User: How does a small protein grip a surface where charged side chains, which favor water, lie beside aromatic and aliphatic ones, which favor cover? That is the problem at this site on a polymerase nucleotidyl transferase domain-containing protein.

The target is: MAGIKIAEPTLQEIVRQLLTAGRPDKIILFGSTARGQSTIESDYDLLVVENTEQPRHLRAAPYRRALKNLGHPKDILVWTMREITEWQNVPNAFITTALREGRTLYER

The starting minibinder, of 92 residues, is: MSISDLELIIEFELDGKKYKLEVDGYQFSITGENINEATALKLAKYVKDNLAKEIYKDYSYSPERISAKIEGDGVYYQFGSDLSFNKKEKLN

Predicted starting complex, target first:
């Protein structure tokens, strides 16, 4: 098996840094890295669930800054539970797929 | 700058009618007059096929992450990247 995974101590450090940068209720690793298919670069995706009144496009910046020394996340998505509930019944919605196929790294 | 940080508003026309597209990262929101289910599907397809590549031309984007919410009369039409959809009644 030649697949590349993010090491567990690195995943633990990612969680720790996110918890200092905000107040996540849940942190999910998803995409090819979650399935053990990441190859060469730090090509990982994170879904953070938190209650916030910030517009979605402004939520990820503090988390991205906190993780700058831990590789290059492809995307950090920050969604509220209300937004997740709004989309949960859409077939093949990205958020539903991320929740189904992702790995929970942290849950409060 | 990541796509998740992107926010913009675009006005466009389709079949002689004007619409507003609000882009919030991978999420598209479309408003306009007289949007029924057939028009909503046409708009979702048009945005996916014609506007998304231009909007994200300077990014390494993942087209399977794009979702659209289109406001109709009394309902929302929600589309995944494969154009499957859900029709959700607006709450009063």
């Amino acid at each position: 098996m030649a697949g590349i995974k993010i090491a567990e101590p690195t995943l633990q450090e990612i969680v720790r840094q996110l918890l200092t940068a905000g107040r996540p209720d849940k942190i999910i690793l998803f995409g090819s890295t979650a399935r053990g298919q990441s190859t060469i670069e730090s090509d990982y995706d994170l879904l953070v669930v938190e209650n916030t009144e910030q517009p979605r496009h402004l939520r990820a910046a503090p988390y991205r800054r906190a993780l700058k020394n831990l590789g290059h996340p492809k995307d950090i998505l920050v969604w509220t539970m209300r937004e997740i509930t709004e989309w949960q019944n859409v077939p093949n919605a990205f958020i539903t797929t991320a929740l189904r196929e992702g790995r929970t790294l942290y849950e409060r | 700058m990541s796509i998740s940080d992107l926010e913009l508003i675009i006005e466009f026309e389709l079949d002689g009618k004007k619409y507003k597209l609000e882009v919030d990262g991978y999420q598209f929101s479309i408003t306009g007059e007289n949007i029924n289910e057939a028009t909503a599907l046409k708009l979702a397809k048009y945005v996916k096929d014609n506007l998304a590549k231009e909007i994200y031309k300077d990014y390494s984007y993942s087209p399977e992450r794009i979702s659209a919410k289109i406001e109709g009369d009394g309902v929302y039409y929600q589309f995944g990247s494969d154009l499957s959809f859900n029709k959700k009644e607006k709450l009063n």

Reply: Covering nonpolar surface is generally favorable, but any polar group stripped of water along the way needs a new partner. Here the target's Leu77, Trp87, Val90 and Phe94 share the site with acids such as Asp75 and Glu86 and bases such as Arg56 and Arg64. All structures and binding changes discussed here come from computation, not experiment.

User: With the starting binder as the working design, what does F79S in strand 5 do?

Reply: Predicted binding is essentially unchanged. Binder Phe79 only grazes target Trp87, whereas serine hydrogen-bonds to the target backbone at Asn92 and Ala93. Losses elsewhere may offset this, including the bond from binder Gln78 to the backbone of target Glu86. Phe79 stays.

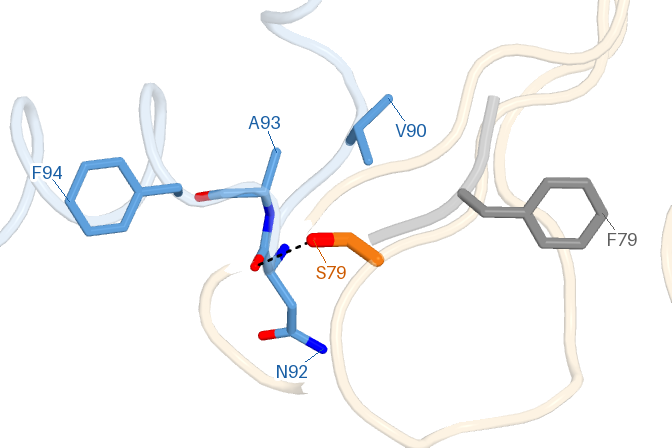
F79S, with the old side chain in gray, the new one in orange, and target Val90, Asn92, Ala93 and Phe94 in blue. In every panel, a dashed line is a polar contact in that particular model; the discussion ignores those that don't recur across predictions.

User: What about D24E/K48L/R65L/A68Y, spread over strand 2, helix 1, a loop and strand 4?

Reply: This variant is predicted to bind far worse and is dropped. In the working design, binder Asp24 pairs with target Arg56, and binder Arg65 with target Asp45 and Asp75, while the other two positions make little or no contact. The variant cannot be placed reliably on the target, so its contacts are unknown and no single mutation can be blamed.

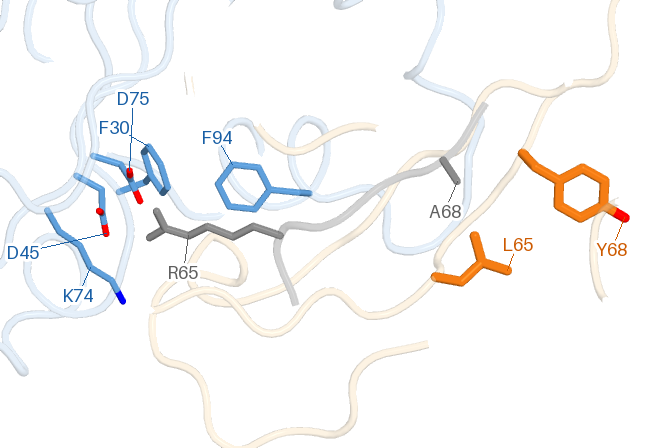
R65L and A68Y overlaid on the working design's pose, near target Asp45, Lys74, Asp75 and Phe94.

User: And R65E/Q78M, in that loop and strand 5?

Reply: The predicted effect is neutral, and neither is kept. Binder Glu65 gives up the salt bridges but still rests against target Phe94, and it removes a positive charge from beside target Lys74. Binder Met78 loses glutamine's hydrogen bond yet lies along target Glu86, Trp87 and Val90. Gains and losses may cancel.

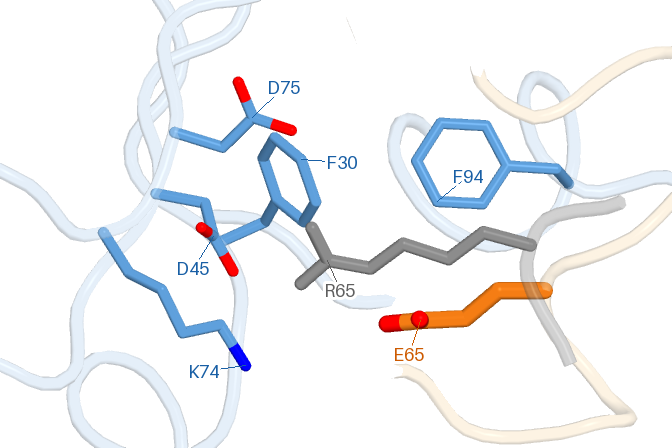
R65E with target Asp45, Lys74, Asp75 and Phe94.

User: How does the loop mutation N86Q fare?

Reply: It is level by the score, so binder Asn86 remains. Asparagine touches target Val90, and the longer glutamine also reaches the backbone of target Asn89 with a hydrogen bond. Meanwhile binder Gln78 loses touch with that valine, which may even things out.

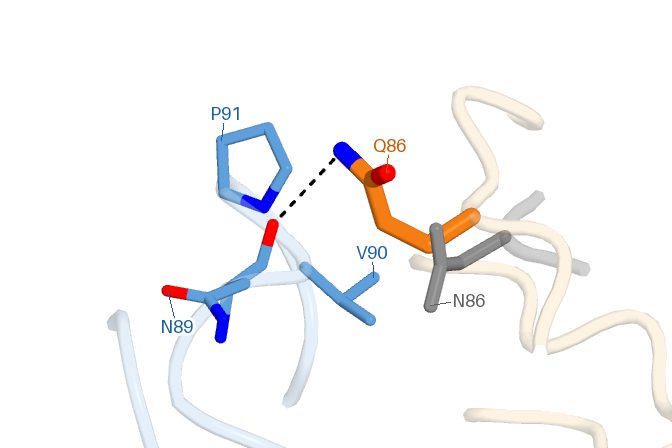
N86Q with target Asn89, Val90 and Pro91.

User: What happens with Y26A, in another loop?

Reply: Predicted binding is weaker, so tyrosine stays. Binder Tyr26 hydrogen-bonds to target Asp75 and lies against both it and Leu77. Alanine touches only target Phe94, and binder Arg65 loses its salt bridge to target Asp45. New bonds near the binder's N-terminus apparently cannot replace the ring and its hydroxyl.

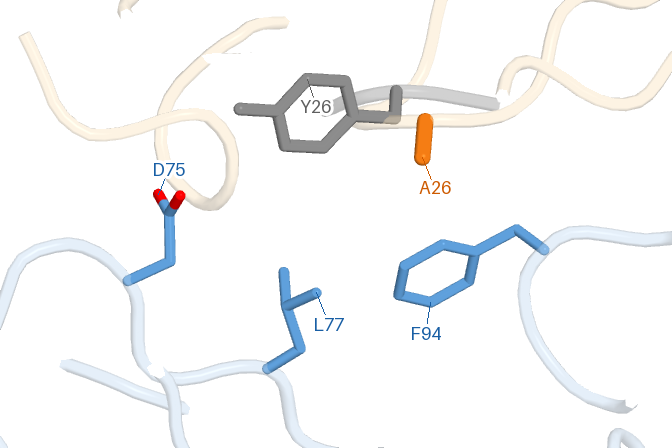
Y26A with target Asp75, Leu77 and Phe94.

User: What of K69M/D82S, in strand 4 and a loop?

Reply: The predicted effect is strongly negative, and the pair is rejected. Before the change, binder Lys69 forms a salt bridge with target Glu86, and binder Asp82 hydrogen-bonds to target Asn92. Disturbing both polar contacts may be the cost, but the variant has no dependable modelled pose to confirm that.

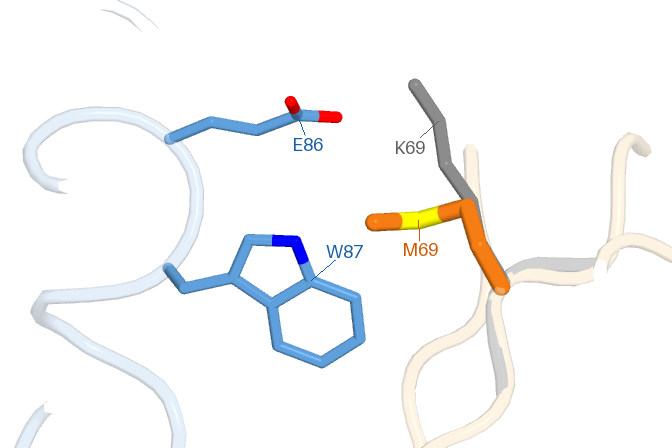
K69M superimposed on the working design's pose, with target Glu86 and Trp87.

User: Back in strand 5, what does F79Y do?

Reply: It is predicted to bind about equally well and is not adopted. Like phenylalanine, tyrosine merely brushes target Trp87, now along with Val90, and its hydroxyl finds no partner on the target.

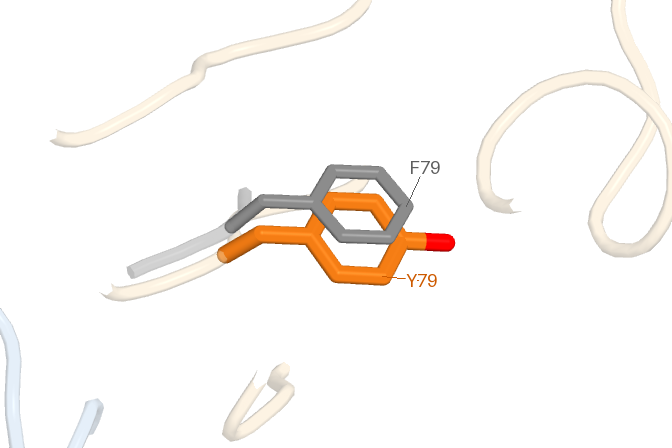
F79Y, with no target residue near enough to be drawn.

User: And E7Y, in strand 1?

Reply: This variant is predicted to bind more tightly and becomes the working design. Both side chains sit against target His57, but an aromatic ring plausibly offers the histidine a broader face and costs less to take out of water than a carboxylate. The gain comes despite lost hydrogen bonds from binder Ser2 and Ser62.

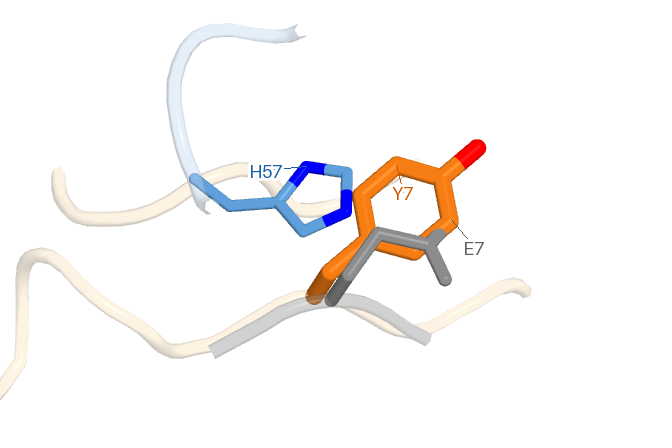
E7Y with target His57.

User: What follows from Y76R/S81T, in strand 5 and the next loop?

Reply: Predicted binding is stronger, and both mutations are carried forward. Binder Tyr76 has no lasting target contact, whereas arginine forms a salt bridge with target Glu86. Binder Ser81 hardly reaches target Asn92, whereas threonine hydrogen-bonds to its backbone and meets target Phe94. Either mutation, or both, could supply the gain.

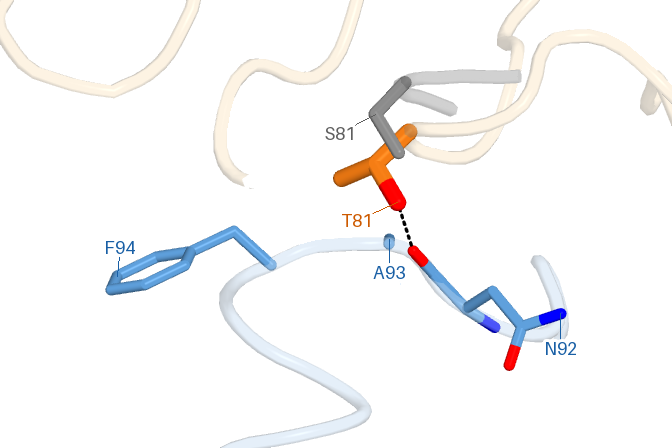
S81T with target Asn92, Ala93 and Phe94.

User: How about Q78V, in strand 5?

Reply: It is predicted to bind much more weakly, so glutamine stays. Valine keeps the contact with target Trp87 but loses the hydrogen bond to the backbone of target Glu86. Methionine also lacks that bond and is tolerated alongside R65E, so valine's short, branched shape may matter more than the missing bond.

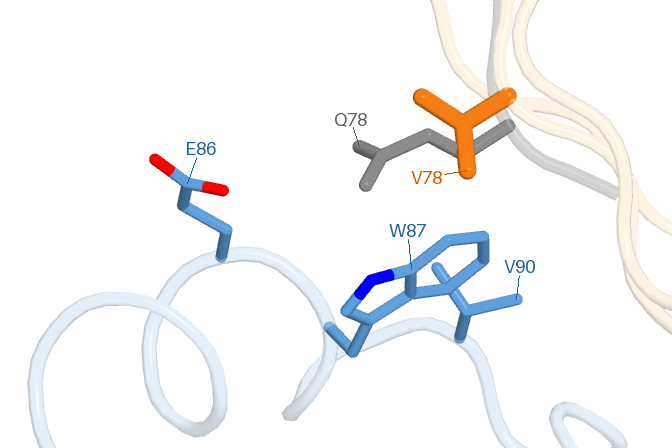
Q78V with target Glu86, Trp87 and Val90.

User: What does L8K/Q27I/A68F/T81S do, across strands 1, 3 and 4 and a loop?

Reply: It is superior by the score and becomes the working design. Binder Gln27 hydrogen-bonds to target Arg56 and Trp87, while isoleucine trades those bonds for nonpolar contact with both Trp79 and Trp87 of the target. That is a plausible source of the gain, though it is not tested alone. Binder Lys8, like leucine, makes no persistent contact, and Phe68, like alanine, only skims target Trp87. Position 81 returns to serine, giving up threonine's contacts.

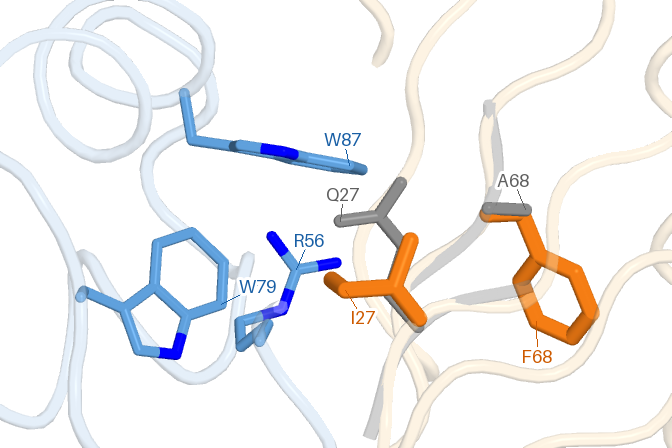
Q27I and A68F with target Arg56, Trp79 and Trp87.

User: And Y7L/K69T, in strands 1 and 4?

Reply: Predicted binding hardly moves, and the working design stands. Binder Leu7 covers target His57 as tyrosine does. Binder Thr69 loses lysine's salt bridge to target Glu86 and most of its contact with Trp87. That bridge seems dispensable here, perhaps because binder Arg76 can pair with the same acid.

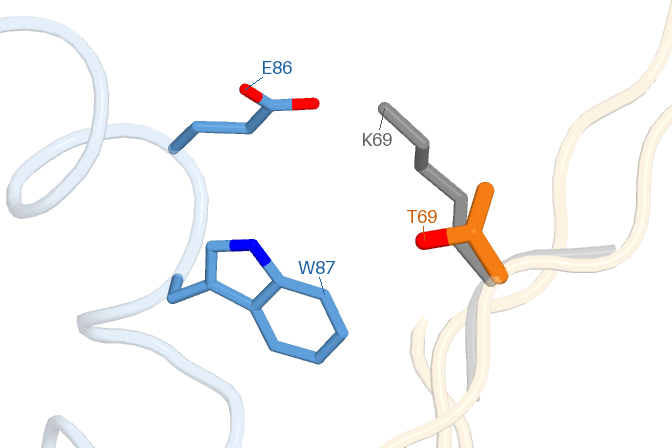
K69T with target Glu86 and Trp87.

User: What about the two loop mutations R65S/F85D?

Reply: The variant is far inferior by the score and is discarded. Binder Arg65 pairs with target Asp45 and Asp75 and leans on Phe94, while binder Phe85 rests on target Pro91. Neither replacement holds a stable contact, and binder Tyr26 and Asp82 lose some packing too. This pair alone cannot show which mutation matters more.

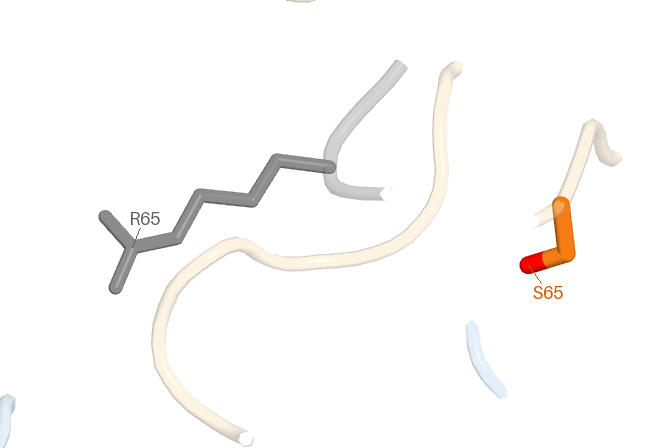
R65S, with the earlier binder overlaid on the new pose and no target residue close enough to draw.

User: What does Y26M do in its loop?

Reply: It is predicted to bind worse, so binder Tyr26 is retained. Methionine preserves the contacts with target Leu77 and Phe94 but not those with Asp75, and binder Arg65 loses its salt bridges and its contact with target Phe94. Together with alanine's result, this suggests that tyrosine both engages target Asp75 and helps position that arginine.

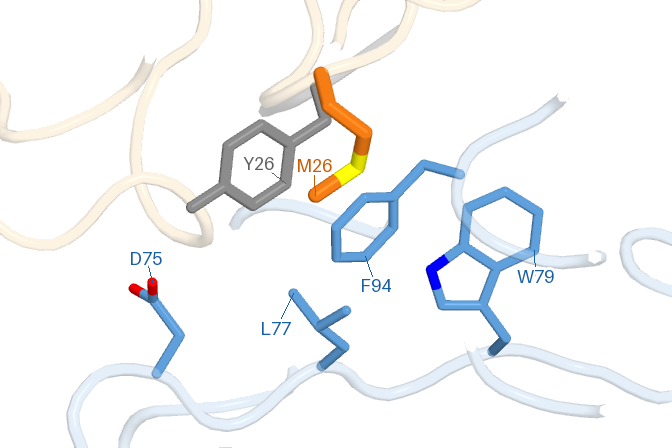
Y26M with target Asp75, Leu77, Trp79 and Phe94.

User: How does D24E/K69F fare, in strands 2 and 4?

Reply: The predicted effect is negative, and neither is kept. Binder Glu24 retains the salt bridge to target Arg56 and adds hydrogen bonds there and at His57. Binder Phe69 still touches target Trp87 but sets a nonpolar ring against Glu86 in place of a countercharge. Covering that acid, or fitting in the longer glutamate, could outweigh the added bonds.

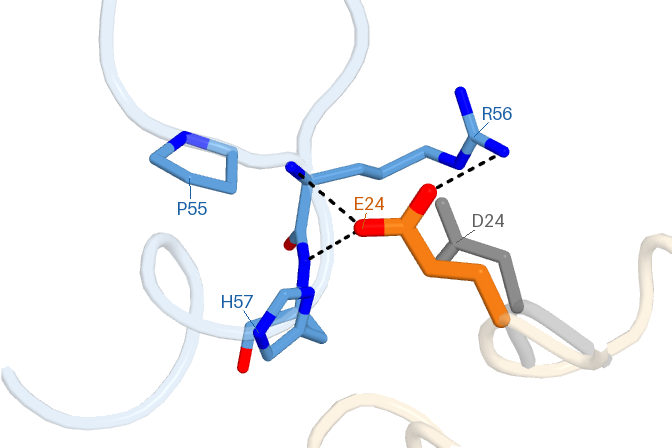
D24E with target Pro55, Arg56 and His57.

User: And the loop mutation F85D by itself?

Reply: Predicted binding is about the same, so phenylalanine stays. Aspartate still touches target Pro91 and adds a hydrogen bond to Asn92. This points to R65S, alone or in combination, as the source of the large loss in R65S/F85D. Since glutamate at binder position 65 is tolerated alongside Q78M, reaching target Phe94 may matter more there than charge.

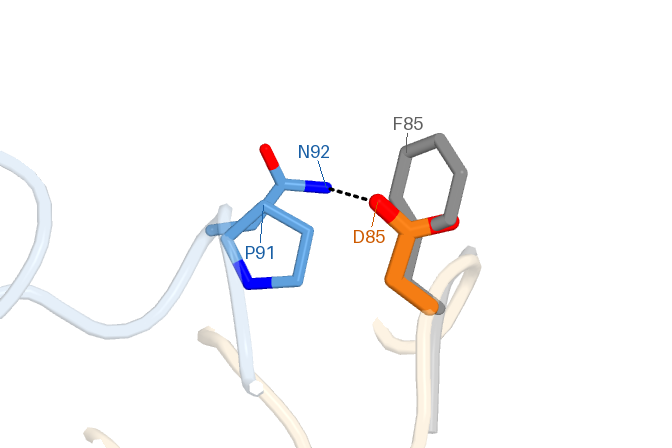
F85D with target Pro91 and Asn92.

User: What happens with Q78W, in strand 5?

Reply: It is predicted to bind more weakly and is set aside. Tryptophan contacts target Glu86, Trp87 and Val90 without glutamine's backbone hydrogen bond, and binder Phe85 comes away from target Pro91. Taken with valine and methionine, this suggests that the position suits a long, slender, flexible side chain.

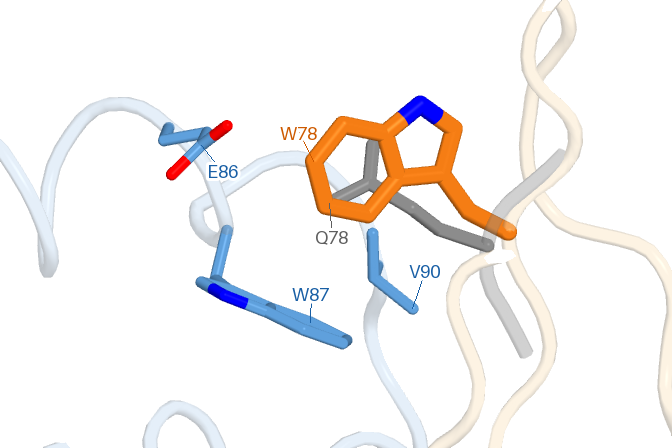
Q78W with target Glu86, Trp87 and Val90.

User: Which design is best overall?

Reply: The working design carrying E7Y/L8K/Q27I/A68F/Y76R is predicted to bind far better than the start, and its interface is modelled with confidence.

Its sequence is: MSISDLYKIIEFELDGKKYKLEVDGYIFSITGENINEATALKLAKYVKDNLAKEIYKDYSYSPERISFKIEGDGVRYQFGSDLSFNKKEKLN

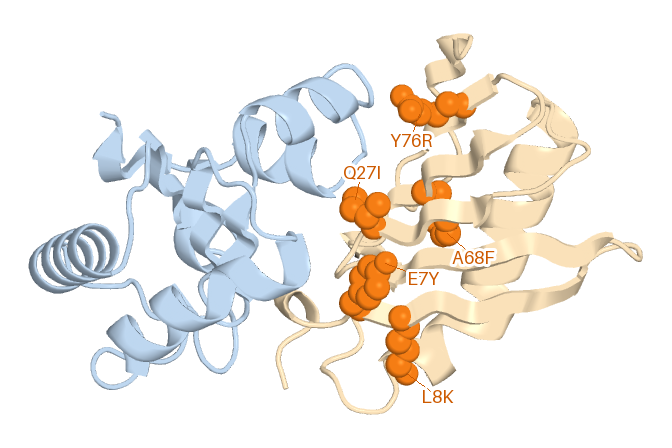
The whole final complex, with the target pale blue, the binder pale orange and side chains that differ from the start as orange spheres.

User: What does this target want from a binder?

Reply: The predictions favor nonpolar cover joined to well-placed polar groups. The clearest preferences are binder Tyr26, which bonds to target Asp75 while covering Leu77 and Phe94, and a slender side chain such as binder Gln78 along target Glu86, Trp87 and Val90. Against target His57, binder position 7 favors tyrosine over glutamate, and leucine may also serve.

Combined mutations give less direct support for binder Ile27 against the target's tryptophans, binder Arg76 near target Glu86, and a side chain at binder position 65 long enough to reach target Phe94. Binder Asp24 and Asp82 supply polar partners for target Arg56 and Asn92.

On the binder, the predictions argue against alanine or methionine at 26, valine or tryptophan at 78, probably serine at 65, and the pairs K69M/D82S and D24E/K69F. Extra hydrogen bonds alone do not reliably strengthen predicted binding.